# Aromatic and polar recognition of a YdhG-like domain

The site on this YdhG-like domain-containing protein posed a mixed chemical problem. Aromatic and sulfur-containing side chains lay alongside hydroxyl-bearing loops and charges of both signs, so an antibody Fv had to cover nonpolar surface while satisfying the polar groups it shielded from water. All structures and outcomes described here were computed, and no affinity was measured.

Target sequence: MAQRYDTVDEYVASFPVEVQVKLQAMRATVRAAAPAAVELISYGMPTYKLHGRALVHFAGWTSYLSLYPTPAEDGTDGALERELRPYRATKATARFPLDRELPLPLVARIVEALLRQREDGLGS

Starting Fv: VH: EVQLVESGGGLVQPDGSLRLSCAVSGYTIRRYTAMNWIRQTPGKGLEWVASVLGSGYTYYNPSVKGRITISRDGSKNTFYLQMNSLRAEDTAVYYCAKGANGDGPDYFDVWGQGTLVTVSS VL: DIQLTQSPSSLSASVGDRVTITCRASKSVEIFGDKFLNWYQQKPGRAPKLLIYAGSKLQSGVPSRFSGSGSGTDFTLTISSLQPEDFATYYCQQNFFNSITFGQGTKVEIK

The predicted pose of the binder on its target:
């Protein structure tokens, strides 16, 4: 039994009700920041693909929500990196503790930075 | 210093019931932190059984769901494992363990000494 | 469920030896460098004790001769210079998403 969820709705419903509220807030924030991305489940977690490639993922855990990947530090403004750094768990991971309010404006800025870095890195 | 002390183990007949307790001192269970039961047998090694969060939310290993209930006493920092319809394969040393605080997935940073449950004919 | 297979099942080594124990997961337990693999030491008659979490992070109070490494499906616990008190059984454990499983253990005996 590898994956239990076909949709993000099913994924979110598998969590405690109070965590579902926070997952839906994260979901709404990501979708608003990347409205052209297609929402699906990949690697067992909510995933947002843009032009056939994954842009961002998020996941729920016992004590935090995670977001993958965080934007590369080069090309990111200093204000964003200062806000993001306390939440960095690895070079490409942000963790947002469930015992505090989620920093949804920061999440939006992270997604916006990922979009900009994709445009810069891919060129046209 | 965080300490966990299990009690309630012993000999029980098949289809019997037993209630294990875990007394927690030096730590107040937080809303999203888990208290856990993990059991150990020579045949199956270490096996996670059940978890309860400070919020009261519970998780169970599918192999024991329906027969085993984890709960906590909100006023006493004590949590329990109620085991019903016991089978020979439930014979094990039962540990309570604290999930790590703060910034990680569930891993178990403090363990009790264990209590032996023996299910025999 | 994610199965963890440890190698070797047992080993004998001398004080001062470098000891390496591996843990292989049936599926990757890593997302973007975030590793969900932990290591425990258990001495006879005692409860397990956490050594390493998140693949490579050393638990407080654990001697620096213990280290963890690896990624994806393959993880390693290393004891850089084996001491007499390191005689024990070592377990890996994963906590990837809604799954918690342990390896079968590796018994380390000191010659």
């Amino acid at each position: 039994m590898a994956q239990r969820y076909d949709t993000v709705d099913e994924y979110v419903a598998s969590f405690p009700v109070e965590v579902q509220v926070k997952l839906q807030a994260m979901r709404a924030t990501v979708r608003a920041a990347a409205p052209a991305a297609v929402e699906l489940i990949s690697y067992g977690m909510p995933t947002y693909k843009l032009h056939g490639r994954a842009l961002v993922h998020f996941a729920g855990w016992t004590s935090y929500l995670s977001l993958y990947p965080t934007p590369a530090e080069d090309g990111t403004d200093g204000a964003l990196e200062r806000e993001l750094r306390p939440y960095r768990a690895t070079k490409a991971t942000a963790r947002f503790p469930l015992d505090r309010e989620l920093p949804l404006p920061l999440v939006a800025r992270i997604v916006e930075a990922l979009l900009r870095q994709r445009e810069d890195g891919l060129g046209s | 210093e965080v300490q966990l002390v299990e009690s309630g183990g012993g000999l029980v007949q098949p289809d019997g019931s037993l209630r294990l307790s875990c007394a927690v001192s030096g730590y107040t269970i937080r809303r999203y932190t888990a208290m856990n039961w993990i059991r150990q047998t020579p045949g199956k090694g270490l096996e996670w059984v059940a978890s309860v969060l400070g919020s009261g939310y519970t998780y169970y290993n599918p192999s024991v769901k329906g027969r085993i209930t984890i709960s906590r006493d909100g006023s006493k920092n004590t949590f329990y494992l109620q085991m019903n319809s016991l089978r020979a394969e439930d014979t094990a040393v039962y540990y309570c363990a604290k999930g790590a605080n703060g910034d990680g997935p569930d891993y178990f940073d403090v363990w009790g000494q264990g209590t032996l449950v023996t299910v025999s004919s | 469920d994610i199965q963890l297979t440890q190698s070797p099942s047992s080993l004998s080594a001398s004080v001062g030896d470098r000891v390496t124990i591996t843990c292989r997961a049936s599926k990757s337990v890593e997302i973007f460098g975030d590793k969900f693999l932990n290591w425990y030491q258990q001495k006879p008659g005692r409860a397990p004790k956490l050594l390493i979490y998140a693949g490579s992070k050393l638990q407080s109070g654990v001697p620096s001769r213990f280290s963890g490494s690896g990624s994806g499906t393959d993880f390693t616990l290393t004891i850089s210079s084996l001491q007499p008190e390191d005689f024990a059984t070592y377990y890996c454990q994963q906590n990837f998403f809604n799954s918690i499983t342990f390896g079968q253990g590796t018994k380390v005996e000191i010659k």

Residues are numbered sequentially along each chain, without an antibody numbering scheme, and the binder's are marked heavy or light. Each variant was built on the best design so far, the incumbent, and compared with it.

## 1. Phenylalanine in place of light Asn98

Light Asn98, in CDR-L3, had no persistent contact with the target. Relative to the starting design, phenylalanine was predicted to strengthen the interaction, and the variant became the incumbent.

The ring lay against target Phe15, Gly60, Trp61 and Thr62, and heavy Leu53 also met that threonine. Burial of this nonpolar surface probably outweighed the loss of hydrogen bonds from heavy Gly104 to target Ser63 and from light Asp34 to target Tyr68.

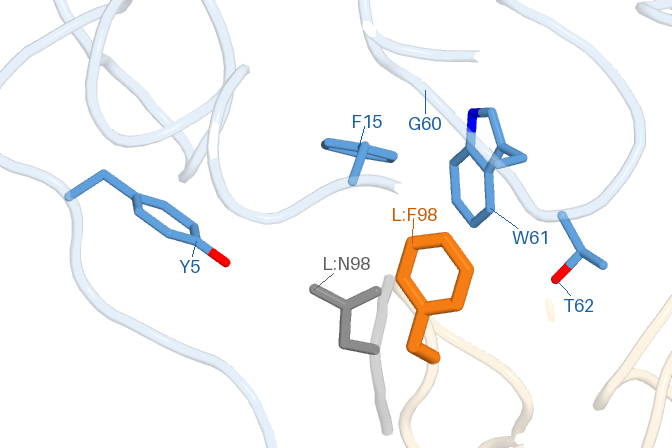
Phenylalanine (orange) in place of light Asn98 (gray), with target Phe15, Gly60, Trp61 and Thr62 (blue). The close-ups each come from a single predicted structure, whose polar contacts are dashed; the description keeps to bonds found in a majority of the models.

## 2. Tyrosine in place of light Phe97

Light Phe97 rested against target Met45, Ala59 and Trp61. When introduced here, tyrosine impaired predicted binding and was set aside.

It hydrogen-bonded to the backbone of target Tyr43 and kept Trp61, but left Met45 and Ala59. Light Phe32 also lost target Pro69, Thr90 and Ala92 while gaining Met45. Accommodating the hydroxyl may have disturbed a good nonpolar fit.

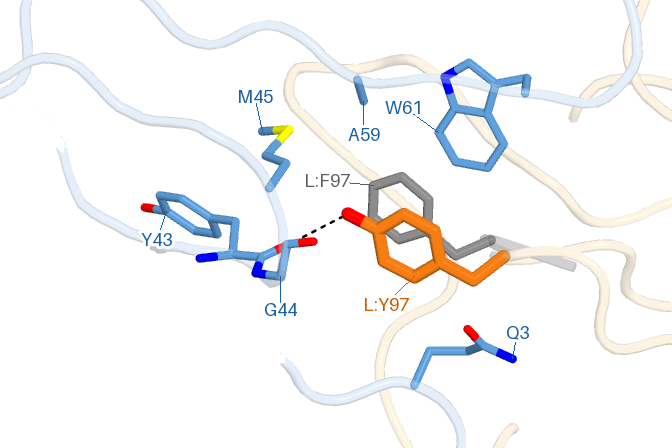
Tyrosine in place of light Phe97, with target Tyr43, Met45, Ala59 and Trp61.

## 3. Serine in place of heavy Asp103

Heavy Asp103, in CDR-H3, only grazed target Ser63 and Tyr64. The serine variant was expected to keep about the incumbent's affinity and was not adopted. Serine likewise just brushed the loop, suggesting that the carboxylate contributed little in this background.

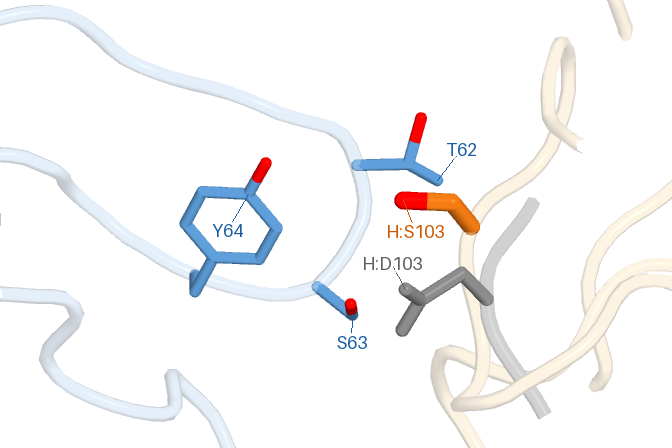
Serine in place of heavy Asp103, with target Thr62, Ser63 and Tyr64.

## 4. Arginine in place of heavy Tyr57

Heavy Tyr57, in CDR-H2, lay against target Pro16. Arginine made the modelled interaction far weaker, and tyrosine stayed.

Arginine still reached the proline, so the contacts alone did not explain the loss. Aromatic faces stack well on proline rings, and a flexible, charged chain was plausibly a poor substitute.

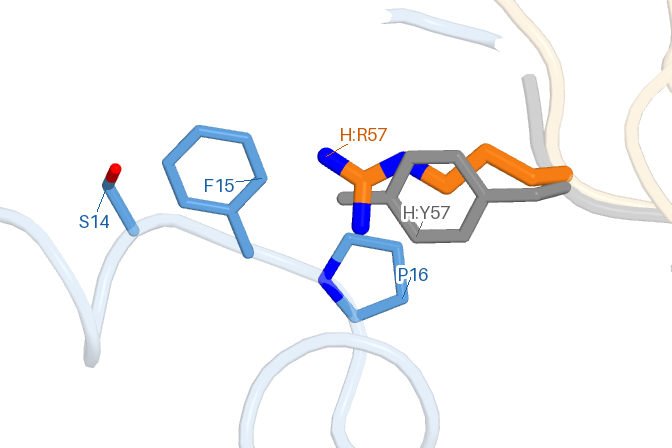
Arginine in place of heavy Tyr57, with target Ser14, Phe15 and Pro16.

## 5. Tyrosine in place of light Phe98

The recently acquired light Phe98 touched target Phe15, Gly60, Trp61 and Thr62. Tyrosine at this position impaired computed binding, and phenylalanine was retained.

The tyrosine kept those partners and added hydrogen bonds to the backbone of target Met1, Trp61 and Thr62, so the contacts offered no evident cause. Stripping water from the hydroxyl may have cost more than the bonds repaid.

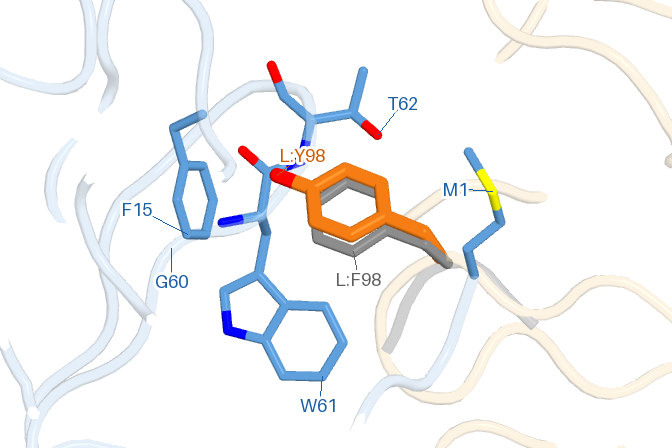
Tyrosine in place of light Phe98, with target Met1, Phe15, Gly60, Trp61 and Thr62.

## 6. Valine in place of light Thr101

Light Thr101, in CDR-L3, had no lasting target contact. The valine variant was predicted to retain roughly the same affinity, leaving the incumbent in place. Valine also stayed clear of the target, which presumably made the exchange of hydroxyl for methyl immaterial.

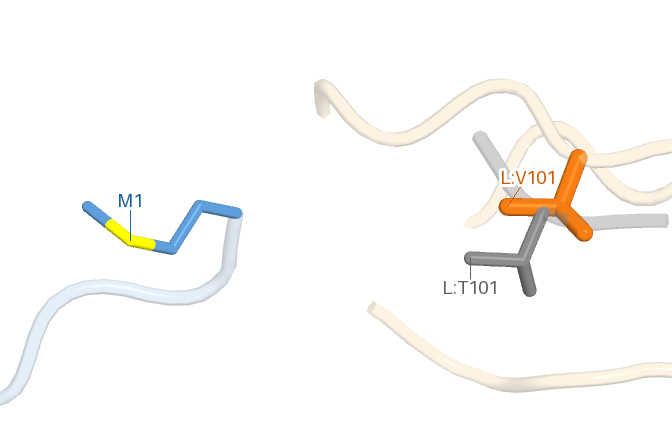
Valine in place of light Thr101, with target Met1.

## 7. Tyrosine in place of heavy Leu53

Heavy Leu53, in CDR-H2, sat against target Thr62. Relative to the incumbent, tyrosine made the predicted interaction far weaker and was discarded.

The variant could not be placed reliably on the target, so its contacts were unknown. A space suited to leucine may have been too tight for the longer, rigid ring.

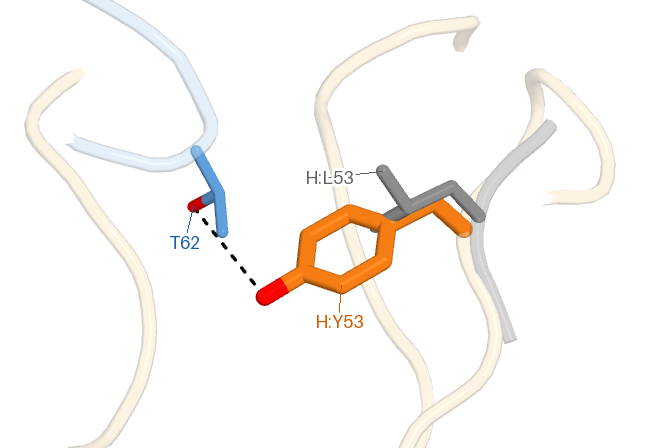
Tyrosine in place of heavy Leu53, with target Thr62.

## 8. Arginine in place of heavy Tyr59

Heavy Tyr59, also in CDR-H2, made only glancing contact with target Pro16. When introduced, arginine improved predicted binding, and this variant became the incumbent.

Arginine itself formed no stable contact, although light Asp34 regained its hydrogen bond to target Tyr68. The benefit may have been indirect, and the contacts did not establish its origin.

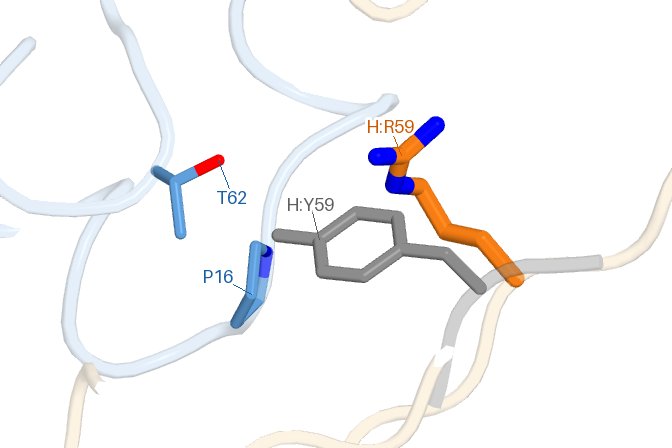
Arginine in place of heavy Tyr59, with target Pro16 and Thr62.

## 9. Leucine in place of light Phe36

Light Phe36, in CDR-L1, leaned on target Trp61. The leucine variant was expected to bind about as well as the incumbent and was not carried forward.

Leucine maintained the tryptophan contact, though the bond between light Asp34 and target Tyr68 lapsed. Nonpolar bulk seemed sufficient here without aromaticity.

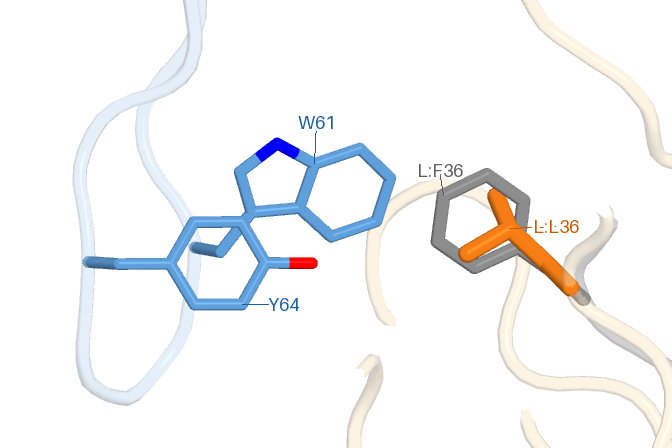
Leucine in place of light Phe36, with target Trp61 and Tyr64.

## 10. Aspartate in place of heavy Pro105

Heavy Pro105, in CDR-H3, lay at the fringe of target Tyr64 and Arg95. Aspartate strengthened the modelled interaction and joined the incumbent.

It nestled against target Thr62, Ser63 and Tyr64, hydrogen-bonding to the backbone of Thr62 and Ser63 and to the Ser63 side chain. Heavy Asp103 also gained a salt bridge to target Arg95. A carboxylate is well suited to a loop offering amide and hydroxyl donors, and removing proline may have let CDR-H3 settle closer.

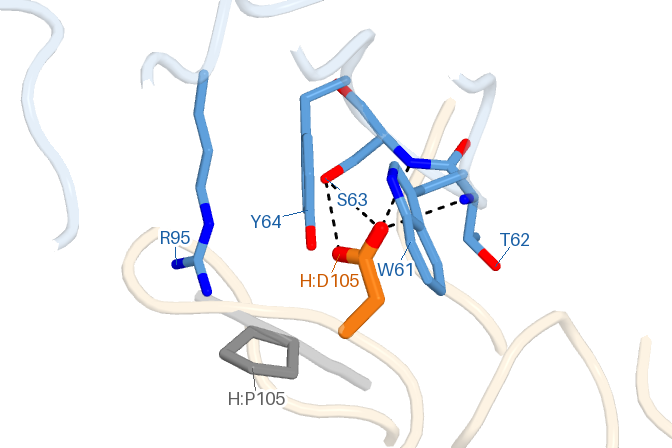
Aspartate in place of heavy Pro105, with target Thr62, Ser63, Tyr64 and Arg95.

## 11. Lysine in place of heavy Arg31

Heavy Arg31, in CDR-H1, formed a salt bridge with target Glu18. Lysine had no appreciable effect on computed binding, and arginine remained.

Lysine scarcely reached the glutamate, and heavy Tyr32 lost its packing there. Either the bridge was worth little or a nearby positive charge sufficed.

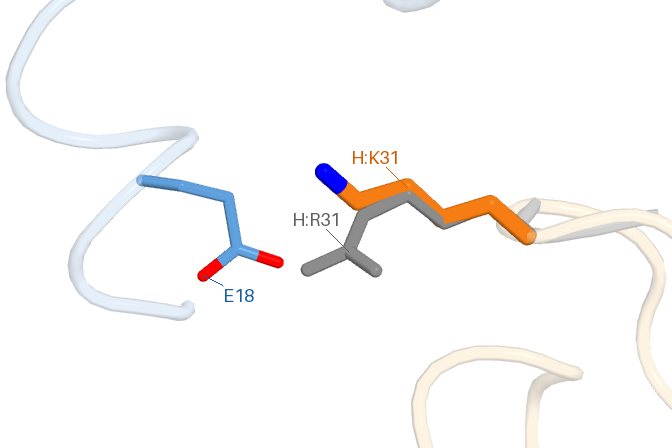
Lysine in place of heavy Arg31, with target Glu18.

## 12. Tyrosine in place of light Phe96

Light Phe96, in CDR-L3, only skimmed target Trp61. The tyrosine variant was predicted to keep about the same affinity and was not adopted. Its ring brushed target Tyr43 and Trp61, and at this margin the hydroxyl could probably remain hydrated.

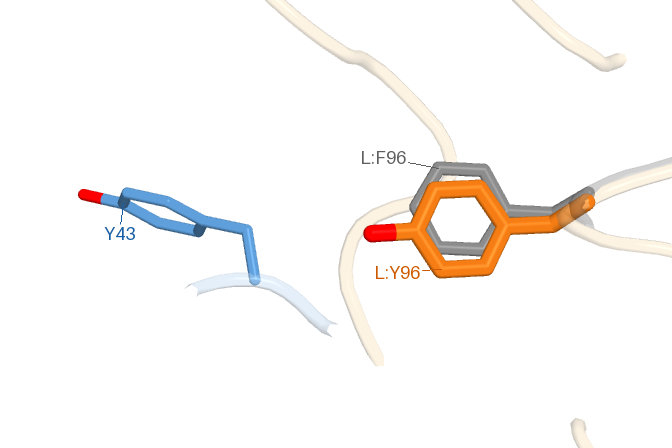
Tyrosine in place of light Phe96, with target Tyr43.

## 13. Phenylalanine in place of heavy Tyr32

Heavy Tyr32, in CDR-H1, hydrogen-bonded to target Glu18 and lay against Glu18, Ser63, Leu98 and Asp99. Phenylalanine made the predicted interaction neither clearly stronger nor weaker, so the incumbent stood. The packing survived without the hydrogen bond, implying that the ring mattered more than its hydroxyl.

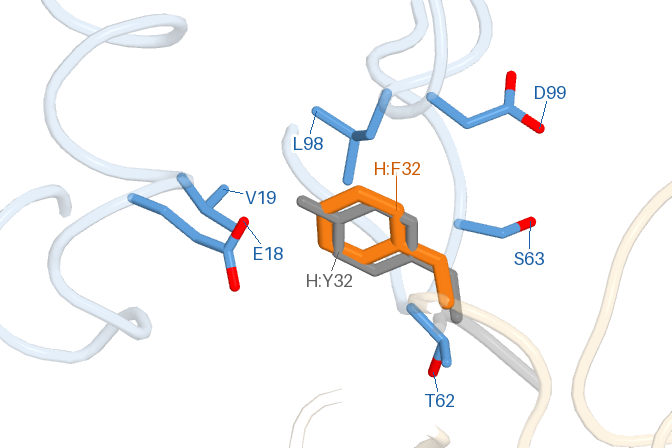
Phenylalanine in place of heavy Tyr32, with target Glu18, Ser63, Leu98 and Asp99.

## 14. Asparagine in place of light Asp34

Light Asp34, in CDR-L1, formed a salt bridge with target Arg95, hydrogen-bonded to Tyr68, and touched Tyr68 and Thr93. When introduced, asparagine left modelled binding essentially unchanged and was not kept.

The amide gave up target Tyr68 but hydrogen-bonded to Thr93 and Arg95. Neutral bonds apparently compensated for the ion pair.

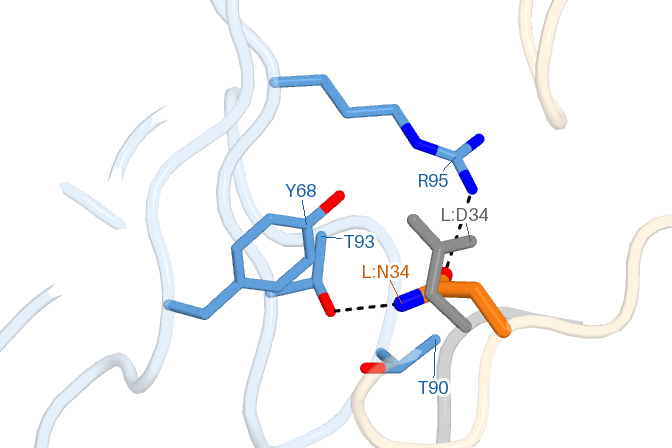
Asparagine in place of light Asp34, with target Tyr68, Thr93 and Arg95.

## What the target asked of a binder

The best design was variant 10, carrying light Phe98, heavy Arg59 and heavy Asp105. It was predicted to bind far better than the starting Fv, with a confidently modelled interface.

Final Fv: VH: EVQLVESGGGLVQPDGSLRLSCAVSGYTIRRYTAMNWIRQTPGKGLEWVASVLGSGYTRYNPSVKGRITISRDGSKNTFYLQMNSLRAEDTAVYYCAKGANGDGDDYFDVWGQGTLVTVSS VL: DIQLTQSPSSLSASVGDRVTITCRASKSVEIFGDKFLNWYQQKPGRAPKLLIYAGSKLQSGVPSRFSGSGSGTDFTLTISSLQPEDFATYYCQQNFFFSITFGQGTKVEIK

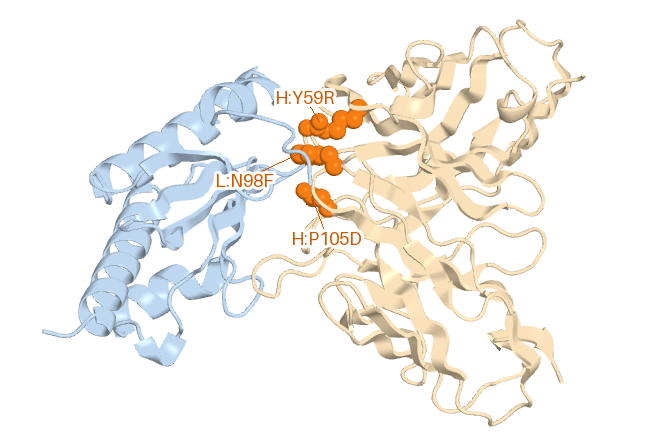
The final complex, with the target pale blue, the binder pale orange and the substituted side chains as orange spheres.

The predictions favored nonpolar cover around target Trp61, with phenylalanine at light 97 and 98 and either phenylalanine or leucine at light 36. Light Ile31 and Phe32, never varied, extended this cover to target Tyr68. The target loop from Thr62 to Tyr64 suited aspartate at heavy 105, with leucine at heavy 53 alongside, and target Pro16 suited the ring of heavy Tyr57. Arginine was preferred to tyrosine at heavy 59, for unclear reasons.

The contacts with target Glu18 and Arg95 tolerated conservative changes, namely lysine at heavy 31, phenylalanine at heavy 32 and asparagine at light 34. The predictions argued against tyrosine at heavy 53, arginine at heavy 57, and hydroxyls on the rings at light 97 and 98, even when these brought new hydrogen bonds.